The target is a bacterial iron-sulfur cluster repair di-iron protein, with this sequence: MKKRATQTLEEEHHIIQKVVGVMAILVEDLDKGKKPEVGILRNLVEFMQVFADKCHHGKEESILFPLLESKGVPVNGCPLGILIHEHQNGRKLVAELGEATEAYVEGKPEGHNLLRTSLQGLVNLYPNHIWKEDYLLFPMTDKILNEEEQQDLVEKFELVERTIGLDVHHRFEQLAATLAEK

The starting binder is a 124-residue nanobody: EVQLVESGGGLVQPGGSLTLSCAASGFTVSGRLMAWYRQAPGKKRELVAGIMEKNLTFYMDSVKGRFTISRDNAKNSVYLQMNSLRAEDTAVYYCATHEDPDSNGFRLEYFDLWGQGTLVTVSS

Co-folded model of the target and the binder:
């Protein structure tokens, strides 16, 4: 039996959650006066921009959500409207994390607080966001779509990955694993 | 033997507070996805809150801001602090986790270790 498209997305959620866990540790480190390595911070920003947003949210916004809309699920209501809004908020927080990282590296007095605030924002947003997709969206999707439609989605998701680059997806899976070991 | 035991349920007036406890034996709660579910009479079991690796937390929208999940690794226990209770919070509350410590899926069918439940009644 081939894997459902929703299972592919759930697997990506596990990877994203590991990276969010690293952010939670960095918040604790900042509170204890420990200085995160700049390389780790920049890797987090890149992971969130490419793996979590360009690839994962790209599959959802460009493929899954329009299909669900065609099946009668409103884009401007629950749950899709809320999820799209949370994607936009996540993008904003990742951009803020990038800016906070550079302020922190430059030694600006506000850098520590900006870094902590942006990391904490992502730590607050992502677990609830992923929970809503896994608990609400994906079971609804599995109920609406038959097995053939699920397989069509898997093929479209694979095209997205090939367009971004298969090496890119694997590289970020490895990056997440390396980050989680710390 | 592997076991989850809930306690702390009872009768409370609307606006009141309760703290539920979930004690684990036979395994450690540290680093695991632990969740509270509830089931009202005649309704399906629904996820209330969860706590994950690195103490990441999540809540259903209707309890967010009122309920707080936490974990105490030294006591091998998970807690649900329930404030501003409402009549619709009346249910049997269950603590749950995955038998596989590396599992972290949120769907109900993935949870295979359950406590016996503790009853919370919110009534005037």
């Amino acid at each position: 039996m081939k894997k459902r498209a929703t299972q592919t997305l759930e697997e990506e959620h596990h990877i994203i959650q590991k990276v969010v866990g690293v952010m939670a540790i960095l918040v604790e480190d900042l509170d204890k006066g420990k200085k995160p390595e700049v390389g780790i911070l920049r890797n987090l920003v890149e992971f969130m921009q490419v793996f979590a947003d360009k690839c994962h949210h790209g599959k959802e916004e460009s493929i899954l959500f329009p299909l669900l809309e065609s099946k009668g699920v409103p884009v401007n209501g629950c749950p899709l409207g809320i999820l799209i809004h949370e994607h936009q908020n996540g993008r904003k927080l990742v951009a803020e994390l990038g800016e906070a990282t550079e302020a922190y590296v430059e030694g600006k007095p506000e850098g520590h607080n900006l870094l902590r605030t942006s990391l904490q924002g992502l730590v607050n947003l992502y677990p609830n966001h992923i929970w809503k997709e896994d608990y609400l969206l994906f079971p609804m999707t599995d109920k609406i779509l038959n097995e053939e439609e699920q397989q069509d989605l898997v093929e479209k998701f694979e095209l997205v990955e090939r367009t971004i680059g298969l090496d890119v997806h694997h590289r970020f899976e490895q990056l997440a694993a390396t980050l989680a070991e710390k | 033997e592997v076991q989850l035991v809930e306690s702390g349920g009872g009768l409370v007036q609307p606006g009141g507070s309760l703290t539920l406890s979930c004690a684990a034996s036979g395994f450690t709660v540290s680093g695991r996805l632990m969740a509270w579910y509830r089931q009202a009479p005649g309704k399906k079991r629904e996820l209330v809150a969860g706590i994950m690796e690195k103490n990441l937390t999540f809540y259903m929208d209707s309890v967010k801001g009122r309920f707080t999940i936490s974990r105490d690794n030294a006591k091998n226990s998970v807690y649900l602090q329930m404030n501003s209770l409402r009549a619709e919070d009346t249910a049997v509350y269950y603590c749950a986790t995955h038998e596989d410590p590396d599992s972290n899926g949120f769907r109900l069918e993935y949870f295979d270790l359950w406590g016996q439940g503790t009853l919370v009644t919110v009534s005037s």

The site is almost entirely helical. The target's Val20, Gly21, Pro127 and Trp131 offer nonpolar surface, its His14, Gln17 and Asn128 offer hydrogen bonds, and its Glu10, Asp134 and Asp142 carry negative charge. Numbering runs sequentially along each chain and follows no antibody scheme.

All structures here are computed, and every verdict on binding is a prediction drawn from a modeled interface, with nothing measured. Each round alters the incumbent, the best design so far, and is judged against it.

## Round 1: Position 107

What does leucine in place of Arg107, in the binder's CDR3 loop, do?

Result: It is predicted to weaken binding, so the starting design stays. Arginine forms salt bridges with the target's Glu10 and Asp142 and rests against Phe138, despite the target's positive Arg4 nearby. The leucine variant cannot be placed reliably, plausibly because it lacks the charge for those bridges.

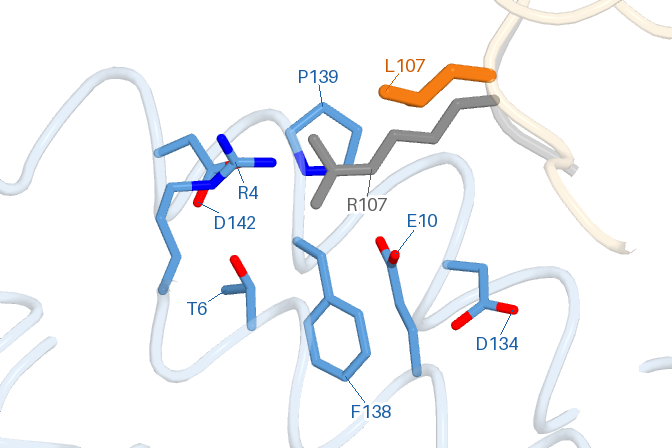
Leucine (orange) in place of Arg107 (gray), laid onto the earlier design's pose, with target residues including Glu10, Phe138 and Asp142 in blue. Dashes in these pictures mark polar contacts in a single prediction; only those that persist from model to model count as bonds in the text.

## Round 2: Position 106

How does methionine in place of Phe106, also in CDR3, fare?

Result: It is predicted to strengthen binding and joins the incumbent. Phenylalanine touches the target's Ile130, Trp131 and Asp134, while methionine keeps only the last two. A flexible chain may fit this surface more comfortably than a rigid ring.

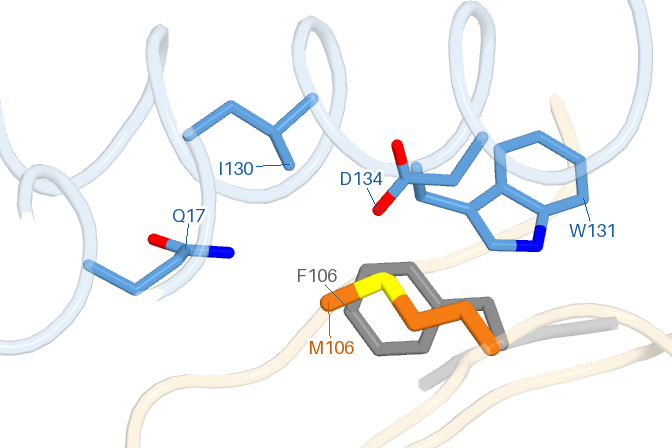
Methionine in place of Phe106, with the target's Ile130, Trp131 and Asp134.

## Round 3: Position 52

What follows from isoleucine in place of Met52, in CDR2?

Result: The replacement is predicted to be harmful and is dropped. Methionine lies against the target's Gln17, whereas the isoleucine variant has no dependable bound arrangement. That lone contact does not explain the difference.

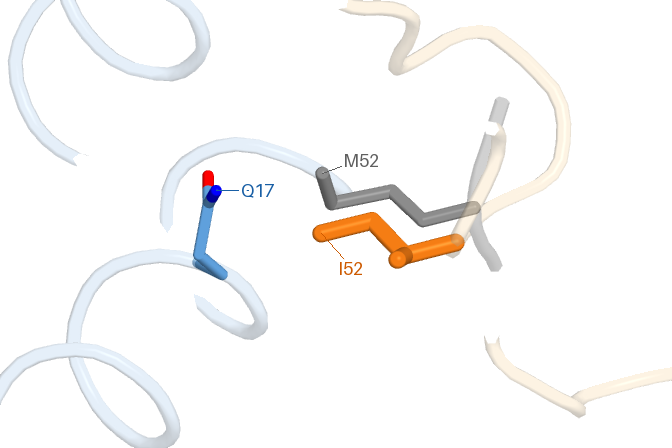
Isoleucine in place of Met52, with the target's Gln17.

## Round 4: Position 107

What happens with tyrosine in place of Arg107?

Result: Binding is predicted to diminish sharply, and arginine stays. Besides forming its salt bridges, arginine now leans on the target's Phe138 and Pro139. A tyrosine ring could in principle cover these but supplies no positive charge, which may be why its placement is uncertain.

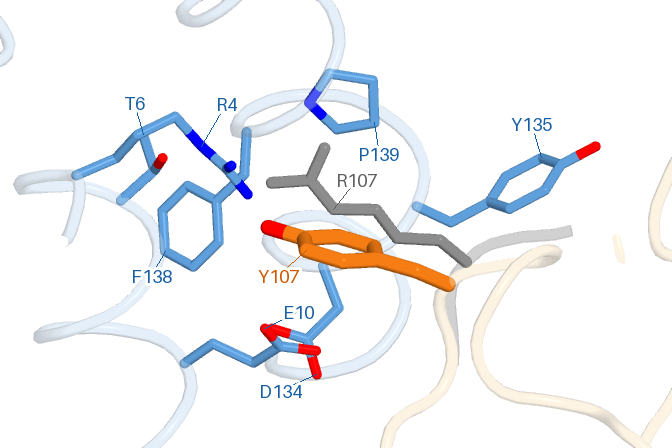
Tyrosine in place of Arg107, with the target's Glu10, Phe138 and Pro139.

## Round 5: Position 56

Does isoleucine in place of Leu56, in CDR2, change anything?

Result: It is predicted to weaken binding greatly, so leucine remains. Leucine sits against the target's Val20, Gly21 and Pro127, and the variant yields no trustworthy complex. Since the two side chains are equally large and similarly hydrophobic, shape is the likely cause: isoleucine branches closer to the backbone.

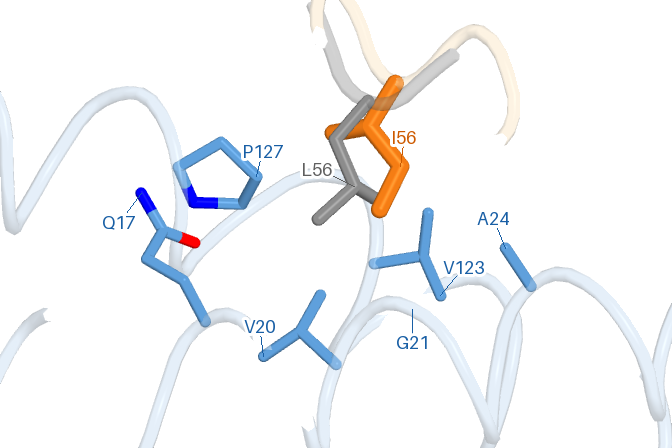
Isoleucine in place of Leu56, with the target's Val20, Gly21 and Pro127.

## Round 6: Positions 58 and 59

What comes of proline in place of Phe58 together with arginine in place of Tyr59, both in CDR2?

Result: The pair is predicted to boost binding, and both carry forward. Like phenylalanine, proline meets the target's Pro127, Asn128 and Trp131. Binder position 59 keeps its backbone hydrogen bond to that same Asn128. These unchanged contacts neither explain the gain nor show which replacement supplies it.

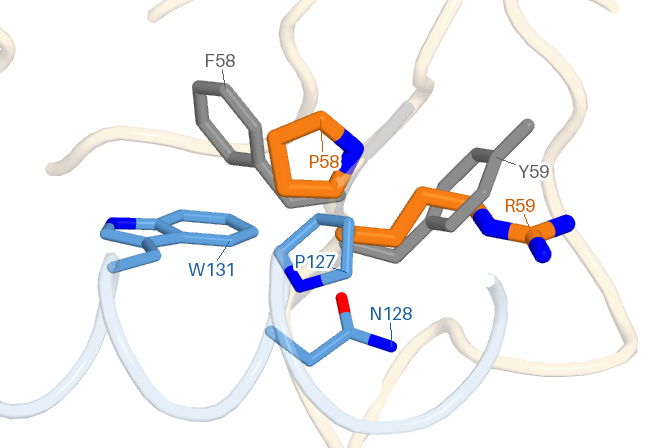
Proline in place of Phe58 and arginine in place of Tyr59, with the target's Pro127, Asn128 and Trp131.

## Round 7: Position 54

How does the design respond to phenylalanine in place of Lys54, in CDR2?

Result: This is predicted to be helpful, and the variant becomes the incumbent. Both side chains contact the target's Gly21 and Ile25. That patch is nonpolar, so an aromatic ring probably suits it better than a chain with a charged tip.

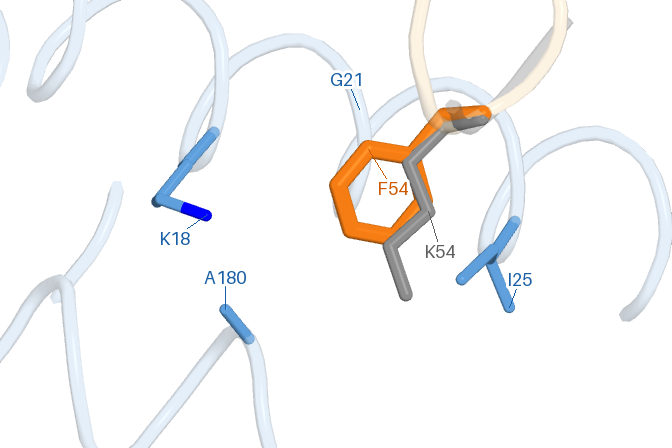
Phenylalanine in place of Lys54, with the target's Lys18, Gly21 and Ile25.

## Round 8: Position 107

With CDR2 altered, what does tyrosine in place of Arg107 do?

Result: It is again predicted to be very harmful and is set aside. The incumbent's arginine still bridges to the target's Glu10 and Asp142, and the variant cannot be positioned with confidence. The CDR2 changes apparently do not compensate for losing that pairing.

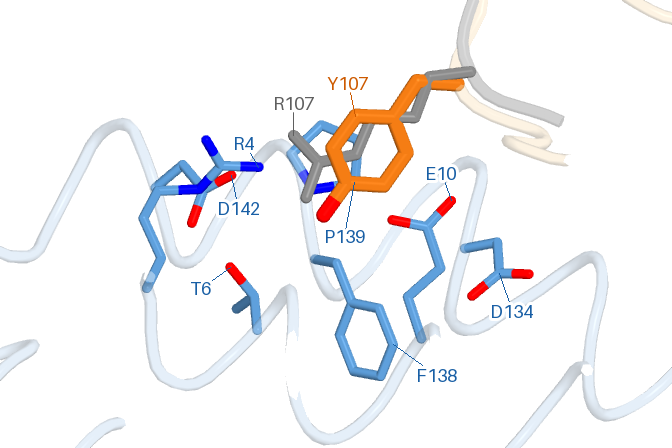
Tyrosine in place of Arg107, with the target's Glu10, Phe138 and Asp142.

## Round 9: Positions 52 and 58

What is the effect of isoleucine in place of Met52 plus tyrosine in place of Pro58?

Result: Together they are predicted to diminish binding greatly, and neither is kept. Isoleucine retains the contact with the target's Gln17. Proline by now touches only the target's Pro127 and Trp131, and tyrosine adds Asn128, so the contacts leave the loss unexplained. Round 3 casts suspicion on isoleucine, but tyrosine's share is unknown.

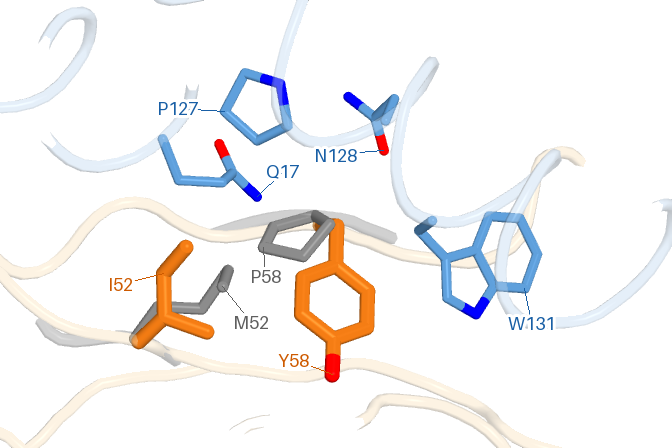
Isoleucine in place of Met52 and tyrosine in place of Pro58, with the target's Gln17, Pro127, Asn128 and Trp131.

## Round 10: Position 58

What about phenylalanine in place of Pro58, restoring the starting residue?

Result: The replacement is predicted to be harmless, with no clear gain, so proline stays. Phenylalanine reaches the target's Asn128 as well as Pro127 and Trp131. Elsewhere, binder Tyr110 loses its hydrogen bond to target Glu10, while a like-charge approach between binder Lys44 and target Lys143 disappears. The tie hints that Arg59 matters more than proline in round 6, though the background now differs.

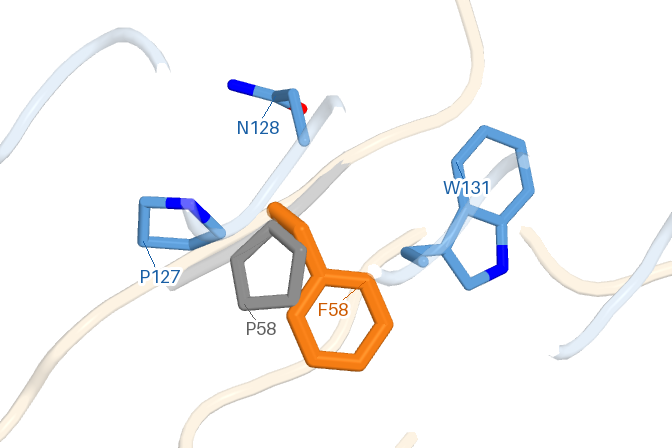
Phenylalanine in place of Pro58, with the target's Pro127, Asn128 and Trp131.

## Round 11: Position 107

How does serine in place of Arg107 compare?

Result: Serine is predicted to weaken binding severely, and the incumbent holds. No reliable complex emerges. Though polar, serine is uncharged and probably too short to span the target's Glu10 and Asp142 or cover Phe138 and Pro139 as arginine does.

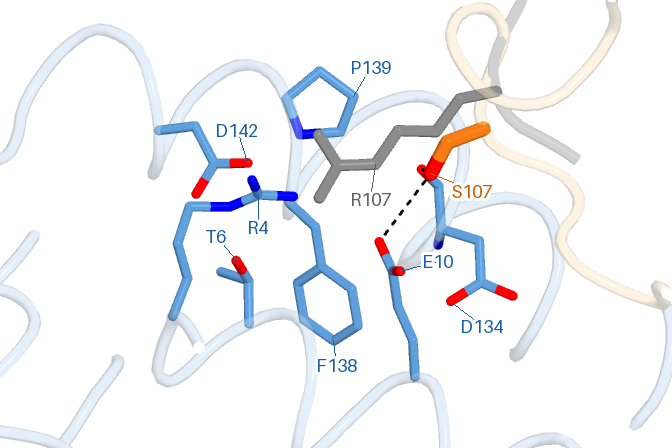
Serine in place of Arg107, with the target's Glu10, Phe138, Pro139 and Asp142.

## Round 12: Position 52

What does glutamate in place of Met52 bring?

Result: It is predicted to diminish binding, so methionine is retained. Contact with the target's Gln17 gives way to a hydrogen bond with its Trp131, and binder Phe54 leaves target Ile25 while picking up Lys18 and Ala180. The new bond may not repay the cost of drawing a charged group out of water.

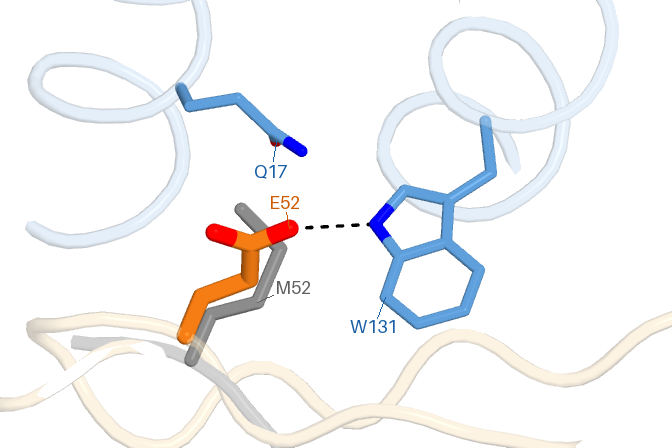
Glutamate in place of Met52, with the target's Gln17 and Trp131.

## Round 13: Position 107

How does leucine in place of Arg107 fare in the present incumbent?

Result: This time it is predicted to be very harmful, and it is discarded. The variant's binding geometry is unresolved. Leucine might mimic arginine's nonpolar contact with the target's Phe138 and Pro139, but it cannot replace the salt bridges.

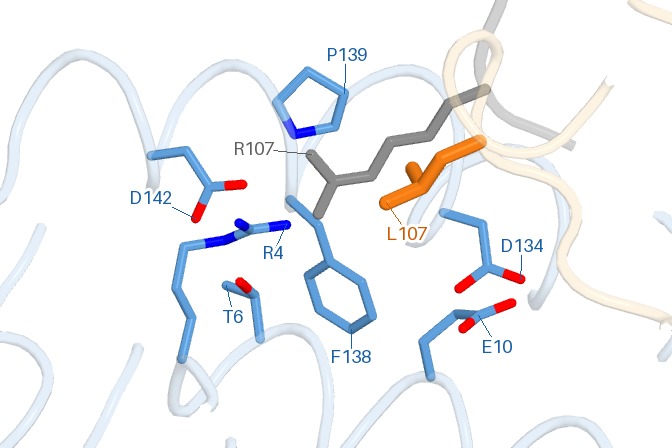
Leucine in place of Arg107, with the target's Glu10, Phe138, Pro139 and Asp142.

## Round 14: Positions 58 and 107

What happens with glycine in place of Pro58 and asparagine in place of Arg107?

Result: The combination is predicted to weaken binding greatly, leaving the incumbent unchanged. The model settles on no convincing arrangement. Glycine removes the ring that meets the target's Pro127 and Trp131, and asparagine removes the charge that pairs with its Glu10 and Asp142. Earlier rounds suggest losing arginine could suffice, but neither replacement is tested alone.

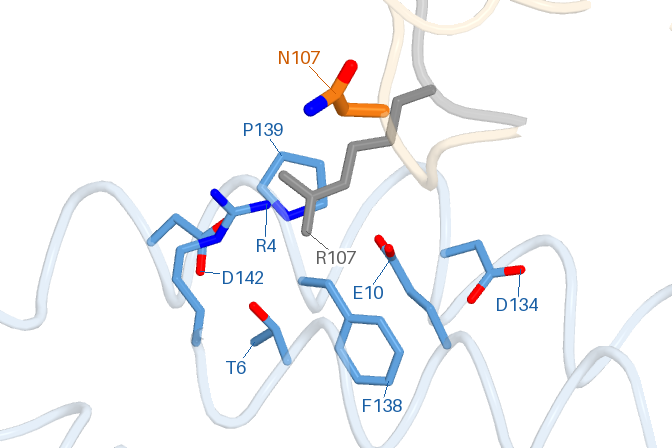
Asparagine in place of Arg107, laid onto the earlier design's pose, with the target's Glu10, Phe138 and Asp142.

## Round 15: Positions 52 and 110

What follows from threonine in place of Met52, in CDR2, with aspartate in place of Tyr110, in CDR3?

Result: The pair is predicted to strengthen binding, and both enter the incumbent. Threonine only grazes the target's Gln17, and aspartate gives up tyrosine's hydrogen bond to target Glu10 without finding a lasting partner. Meanwhile, binder Glu53 gains a hydrogen bond and close contact with target His14, and binder Phe54 moves from the target's Gly21 and Ile25 onto that histidine. The benefit may come from this resettling of CDR2, and neither replacement can take sole credit.

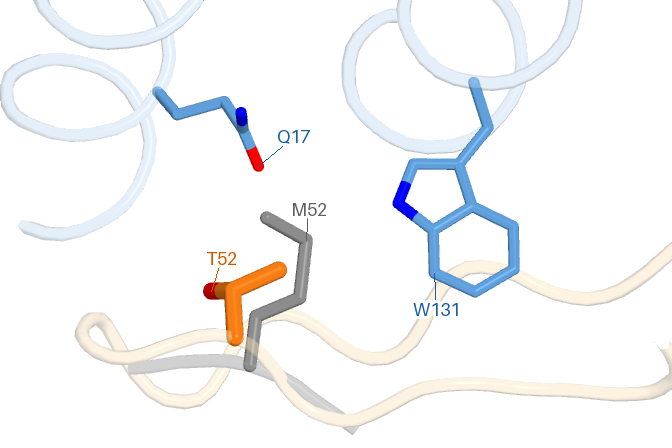
Threonine in place of Met52, with the target's Gln17 and Trp131.

## Round 16: Positions 50 and 56

How do phenylalanine in place of Gly50 and valine in place of Leu56, both in CDR2, fare?

Result: They are predicted to diminish binding steeply, and both are dropped. The variant has no well-defined placement. Glycine just brushes the target's Trp131, perhaps leaving little room for a ring. Valine may fall short of leucine's reach across the target's Gln17, Val20, Gly21 and Pro127. Either or both could be responsible.

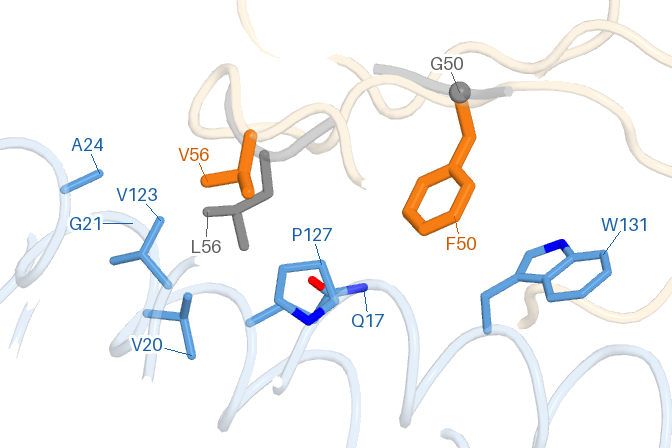
Phenylalanine in place of Gly50 and valine in place of Leu56, with the target's Gln17, Val20, Gly21, Pro127 and Trp131.

## Round 17: Position 58

What does alanine in place of Pro58 do?

Result: It is predicted to leave binding about the same, so proline remains. Alanine keeps the contacts with the target's Pro127 and Trp131 and adds Asn128, while binder Arg107 loses touch with target Phe138. A small side chain appears sufficient here.

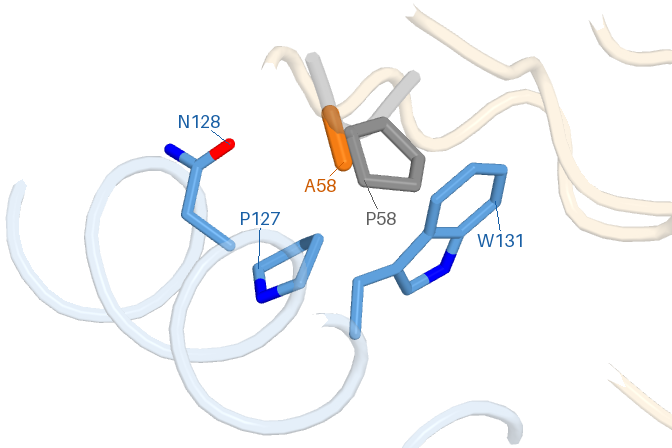
Alanine in place of Pro58, with the target's Pro127, Asn128 and Trp131.

## What this target wants

The best design of the series carries Thr52, Phe54, Pro58, Arg59, Met106 and Asp110, and is predicted to bind far more strongly than the start, with a confidently modeled interface.

Its sequence is: EVQLVESGGGLVQPGGSLTLSCAASGFTVSGRLMAWYRQAPGKKRELVAGITEFNLTPRMDSVKGRFTISRDNAKNSVYLQMNSLRAEDTAVYYCATHEDPDSNGMRLEDFDLWGQGTLVTVSS

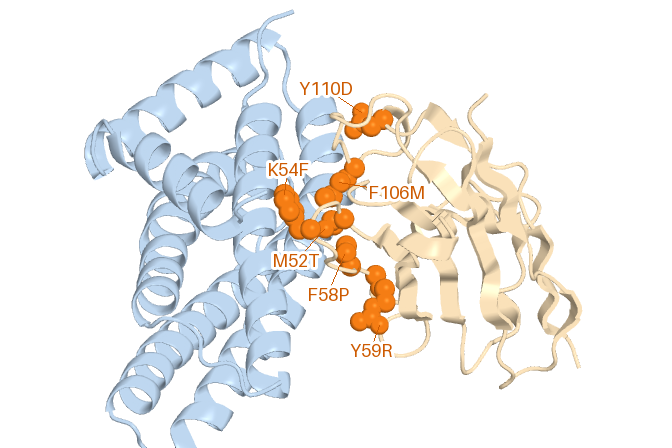
The whole final complex, with the target in pale blue, the binder in pale orange and the side chains that differ from the start as orange spheres.

The predictions most clearly favor two binder residues. Arg107 supplies a long, positive side chain that pairs with the target's Glu10 and Asp142 and lies along its Phe138 and Pro139. Leu56 supplies a hydrophobic shape suited to the target's Val20, Gly21 and Pro127.

They also favor methionine over phenylalanine at binder position 106, against the target's Trp131 and Asp134, and phenylalanine over lysine at position 54. In the final model, that ring rests on the target's His14, Gln17 and Lys18, while binder Glu53 and Asn104 hydrogen-bond to the histidine. Binder position 58 accepts proline, alanine or phenylalanine, and Arg59 bonds to target Asn128 through the backbone. The binder's Thr52 and Asp110 are supported only as a pair. In the framework, Leu47 meets the target's Trp131 and Tyr135, and Asp61 forms a salt bridge with target Lys132, though neither position is varied.

The predictions argue against uncharged residues at binder position 107, isoleucine at 56, isoleucine or glutamate at 52, and phenylalanine at 50 combined with valine at 56.